The target is a DnaJ domain-containing protein from Methylomonas: MHQYKNYYDVLKVTADAPIVVIQAAFKALMQLNHPDHFEGREDESVMIAMQLREAFDVLTNPATREQYDRWLGKESGTPPEANGQQPCLNATSKQAA

The starting binder is a nanobody: QVQLVESGGGLVQAGGSLRLSCTASGRTSDILRMAWFRQAPGKEREFLATVPWLTDRTYYMDSVKGRFTISRDKGKNTVYLQMDSLKPEDTAVYYCTATLIANLGPDYWGQGTQVTVSS

The site is mostly helical. Target M47 and M50 meet the binder's framework, while the acidic target residues E54 and D57 pair with arginines in CDR1 and CDR2. Target Y7, Y68 and W71 form an aromatic patch near E75, and the target loop from Y4 to N6 lies against CDR3. Residues are numbered sequentially along each chain, not by an antibody scheme. All structures and effects on binding here are a prediction model's best guesses, not measurements.

The first mutant changes the binder from R to K at positions 33 and 57, where the arginines form salt bridges with target E54 and D57, respectively. The pair is expected to help, and the mutant becomes the running best. Both lysines keep the bridges. Binder M61 gains contact with target M47, while binder L54 loses target V58 and binder Y59 loses a hydrogen bond to the target's E54 backbone. These trades do not clearly explain the gain.

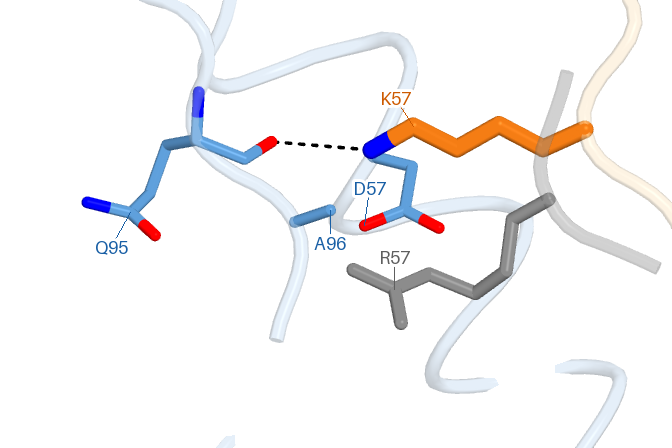
R to K at position 57 beside target D57, with the old side chain gray, the new one orange and target residues blue. Each close-up shows one of several predicted models, with close polar atoms joined by dashes; some don't hold up in repeat predictions, and the text doesn't count them.

Next come L to Y at position 32 and L to I at position 54. Both leucines lean on target Y68 and W71, with the first also reaching Y7 and the second Q67. This is expected to hurt badly. The model cannot place the binder reliably, so one can only guess that a bulkier ring or an earlier branch in the side chain fits the patch poorly.

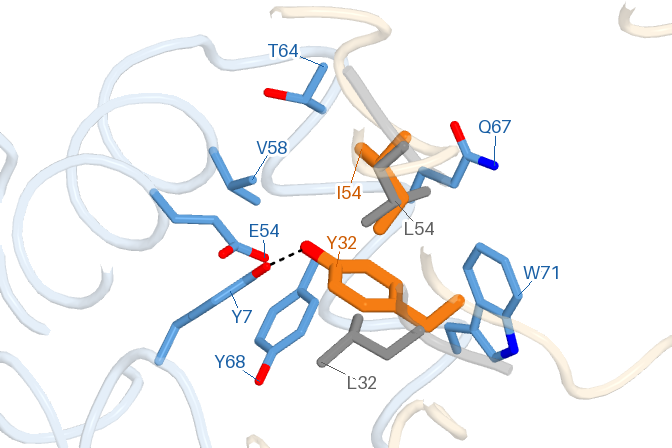
L to I at position 54 and L to Y at position 32, with target Y7, Q67, Y68 and W71.

Another mutant pairs L to F at position 54 with A to P at position 102. The leucine rests on target Q67, Y68 and W71, and the alanine grazes target K5. The mutations are expected to hurt. Phenylalanine keeps target W71 but exchanges Q67 and Y68 for V58 and T64, while proline meets target E75. The ring may be too large to sit where leucine does.

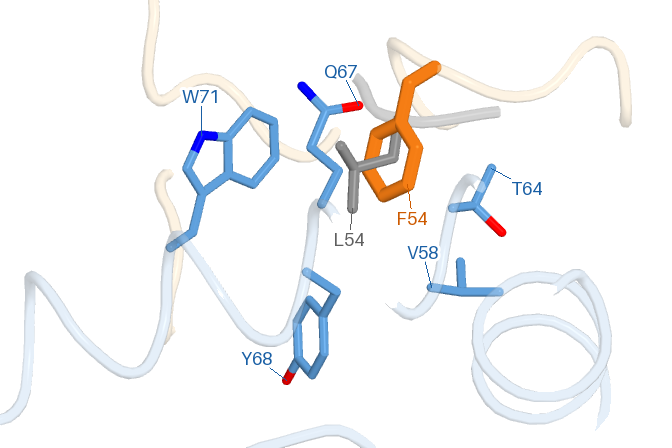
L to F at position 54 among target V58, T64, Q67, Y68 and W71.

L to V at position 54 alters that same leucine, now alongside L to R at position 104. Binder L104 lies against target Y4, N6 and Y7 and shares a backbone hydrogen bond with Y4. The model expects this to hurt severely and offers no dependable pose. Valine may fall short of the target's rings, and arginine may bring charge where a nonpolar group fits better.

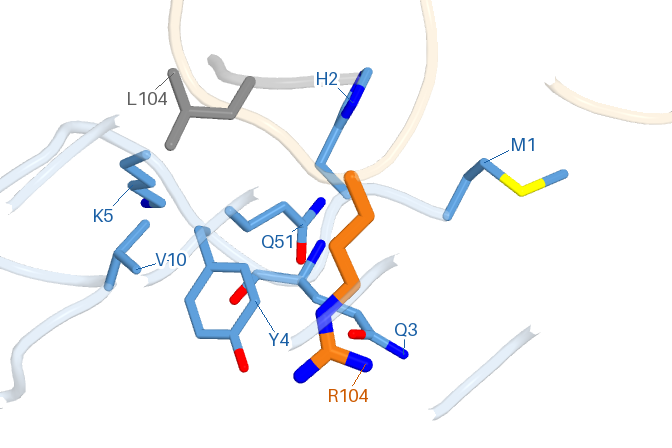
L to R at position 104 near target Y4 and K5, with the mutant laid onto the earlier design's pose.

Consider D to G at position 30 with L to V at position 32. The aspartate sits near the like-charged target E75, and the leucine touches target Y7, Y68 and W71. On balance, this is expected to hurt. Glycine makes no lasting contact, and valine reaches only target W71. Lost packing plausibly outweighs any relief from charge repulsion.

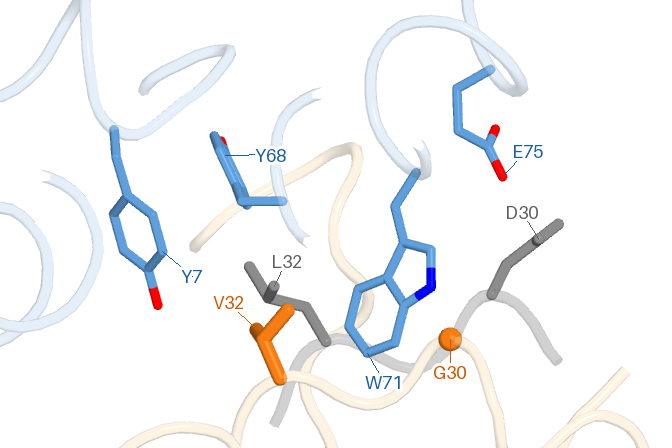
L to V at position 32 and D to G at position 30, with target Y7, Y68, W71 and E75.

In CDR3, I to P at position 101 accompanies A to N at position 102. The isoleucine contacts target W71 and E75, while the alanine only brushes target K5. Expected to help, both mutations join the running best. Proline stays against target W71, and asparagine takes over the contact with E75. Proline may stiffen the loop, and a polar amide may be a better neighbor for glutamate.

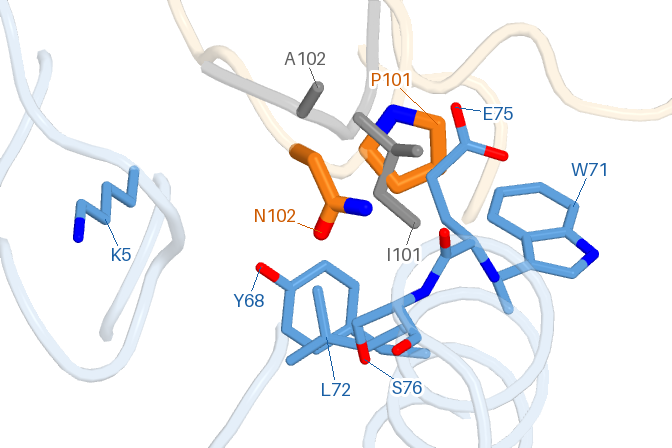
I to P at position 101 and A to N at position 102, with target K5, W71 and E75.

In CDR1, I to K at position 31 is tried with L to Y at position 32. The isoleucine scarcely reaches target W71, whereas the leucine spans the aromatic patch. This mutant is expected to hurt greatly, and its placement is uncertain. Tyrosine at 32 has now appeared in two steep losses, which suggests crowding, though neither mutant isolates it.

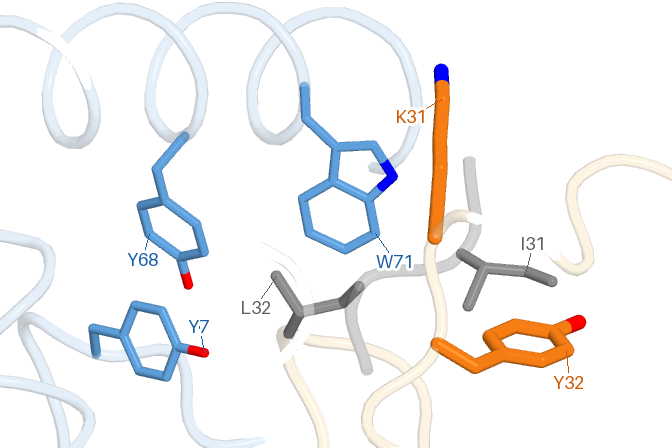
L to Y at position 32 and I to K at position 31, with target Y7, Y68 and W71.

Two acids enter with T to D at position 55 and L to E at position 104. The threonine lightly touches target V58 and T64, and the leucine holds target Y4, N6 and Y7. Together they are expected to hurt a great deal. No trustworthy pose emerges, but the cost of stripping water from charges near nonpolar surfaces is a possible cause.

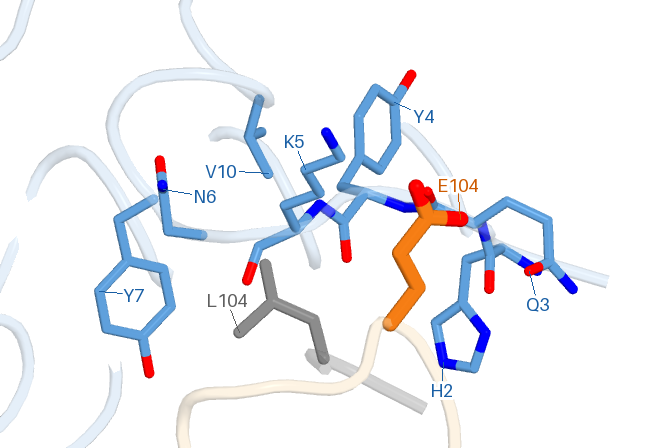
L to E at position 104 near target Y4, N6 and Y7, with the mutant laid onto the earlier design's pose.

Now take D to R at position 30 with N to G at position 103. The aspartate still faces target E75, and the asparagine skims target Y4 and K5. The combination is expected to help and becomes the running best. Arginine forms a salt bridge with target E75, lies along W71 and K74, and hydrogen bonds to the W71 backbone. Glycine makes a backbone hydrogen bond with target K5. Turning repulsion into attraction and letting the backbones pair could both contribute.

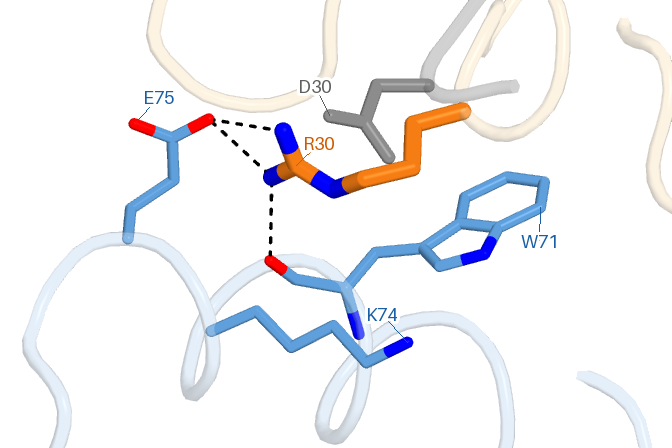
D to R at position 30, with target W71, K74 and E75.

The following mutant makes R to G at position 30 and G to N at position 103, replacing the residues that engage target W71, K74, E75 and K5. It is expected to hurt. Glycine at 30 has no stable partner, and asparagine loses the backbone bond to target K5. Merely having no acid at position 30 apparently cannot make up for these lost interactions.

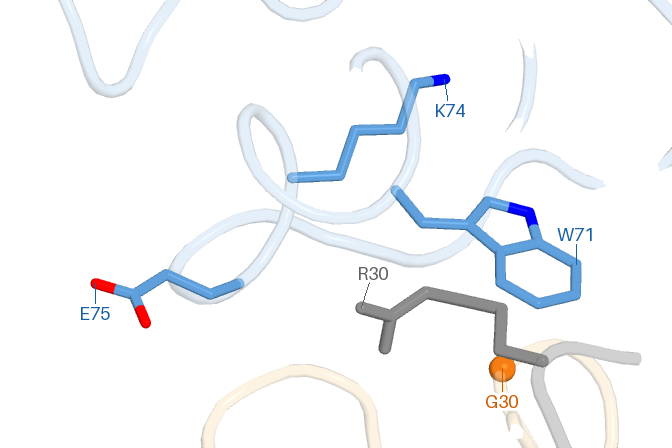
R to G at position 30, with target W71, K74 and E75.

P to K at position 101 and G to T at position 103 replace the proline on target W71 and the glycine bonded to target K5. These mutations are expected to hurt. The binder shifts, and lysine meets target Y4. Threonine keeps the K5 bond and touches target N6 and Y7, so that bond does not require glycine. Despite some new contacts, binder L54 loses target W71, binder N102 loses target E75, and binder L104 loses its backbone bond to target Y4, which may account for the decline.

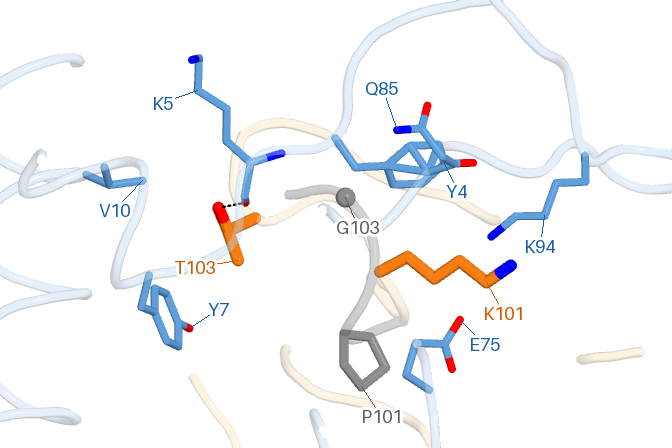
G to T at position 103 and P to K at position 101 near target Y4, K5 and Y7, with the old binder laid onto the new pose.

R to Q at position 30 comes with L to W at position 104. The arginine bridges to target E75 and contacts W71 and K74, while the leucine sits on target Y4, N6 and Y7. The pair is expected to hurt sharply. Glutamine touches only target E75, without a salt bridge, and tryptophan touches only target K5. Lost charge attraction and excess bulk are both plausible causes.

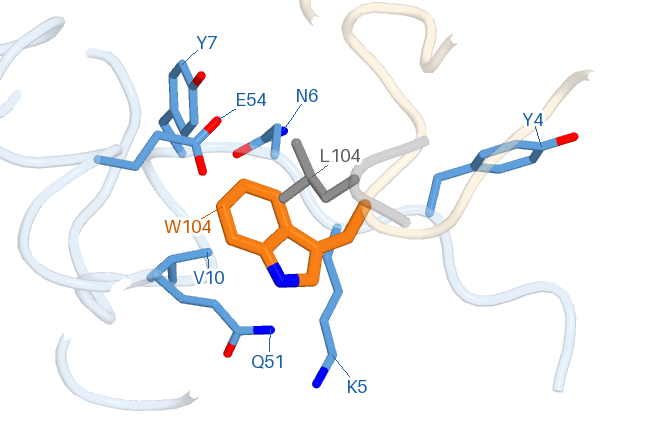
L to W at position 104, with target Y4, K5, N6 and Y7.

A further mutant combines Y to D at position 59 with L to P at position 104. The tyrosine lies across target M50, R53 and E54 and hydrogen bonds to D57, and the leucine grips the target loop. This is expected to hurt heavily. Aspartate keeps target M50 and gains a salt bridge with R53, but loses E54 and D57. Binder M61 also slips off target M50. Proline, which restricts the backbone and lacks an amide hydrogen, hardly reaches target Y4. The new bridge seems unable to repay these losses.

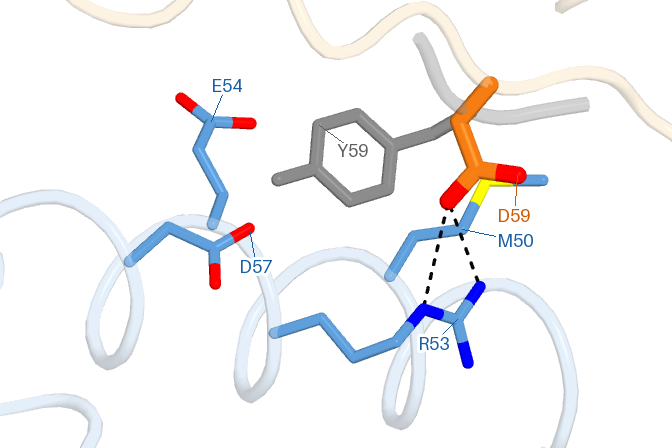
Y to D at position 59, with target M50, R53, E54 and D57.

P to T at position 101 is paired with L to E at position 104, changing the proline on target W71 and the leucine on target Y4, N6 and Y7. The model expects this to hurt badly. Threonine retains target W71, but glutamate contacts only target H2, and the backbone bonds to Y4 and K5 both disappear. That pattern points to glutamate as the likelier cause.

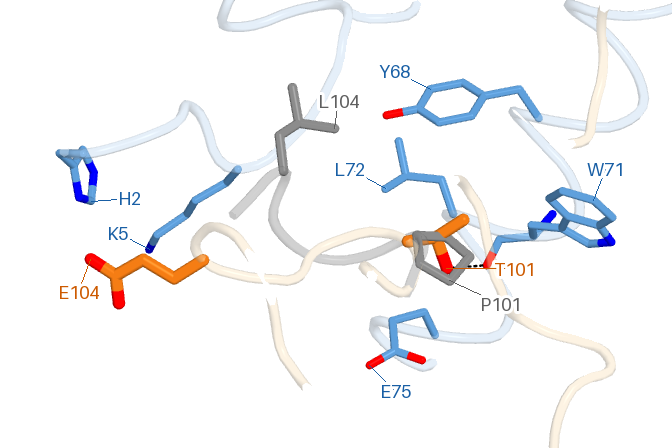
L to E at position 104 and P to T at position 101 near target H2, K5 and W71, with the old binder laid onto the new pose.

G to R at position 103 and L to T at position 104 alter the residues whose backbones pair with target K5 and Y4. The change is expected to hurt. Arginine now rests on target Y4 and threonine on K5, with neither backbone bond surviving. Side chain contact seems a poor substitute for that pairing.

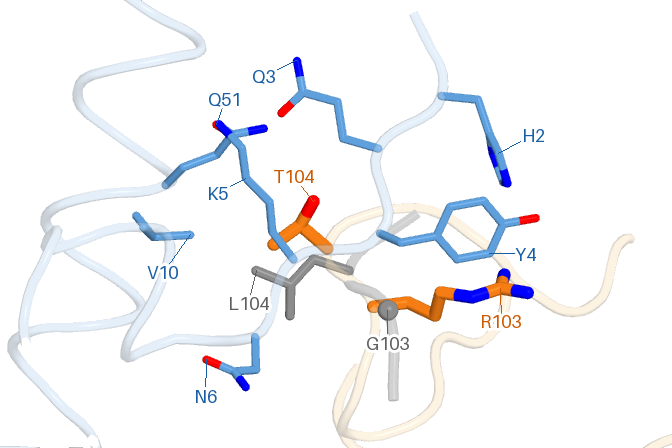
L to T at position 104 and G to R at position 103, with target Y4, K5 and N6.

Elsewhere, S to E at position 29 accompanies P to V at position 52. The serine grazes target W71, and the proline sits against target E54. This mutant is expected to help and becomes the running best. Glutamate still only grazes W71, and valine still meets E54, so the contacts leave the gain unexplained.

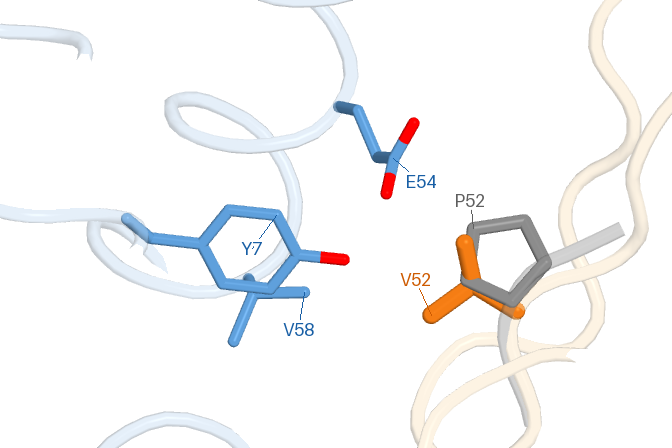
P to V at position 52, with target Y7, E54 and V58.

That mutant is the best overall and is predicted to bind far better than the start, with a confidently modelled interface. It carries E29, R30, K33, V52, K57, P101, N102 and G103: QVQLVESGGGLVQAGGSLRLSCTASGRTERILKMAWFRQAPGKEREFLATVVWLTDKTYYMDSVKGRFTISRDKGKNTVYLQMDSLKPEDTAVYYCTATLPNGLGPDYWGQGTQVTVSS

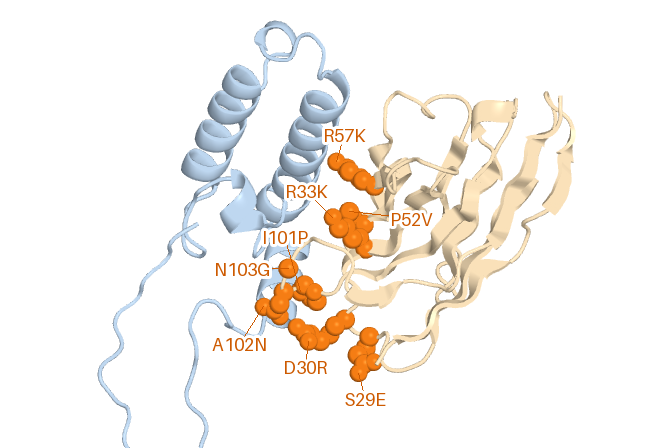
The final complex, with the target pale blue, the binder pale orange and side chains that differ from the start as orange spheres.

For this target, the predictions favor leucines at binder positions 32 and 54 against the aromatic patch, and at 104 against target Y4, N6 and Y7. Every mutant replacing one of them fares worse, although each also carries a second mutation. The favored CDR3 pairs its backbone at 103 and 104 with target K5 and Y4, and sets a proline at 101 against target W71.

The predictions also favor lysines at binder positions 33 and 57 opposite target E54 and D57. Arginine is preferred at 30, where the final model keeps its contacts with target W71 but not the E75 salt bridge. Binder Y59 supplies a ring and a hydrogen bond to target D57, while framework F47 and M61, never varied here, cover target M47 and M50. The changes to avoid are those that resize or reshape the leucines, put charge at 104, or pull the CDR3 backbone away from the target loop.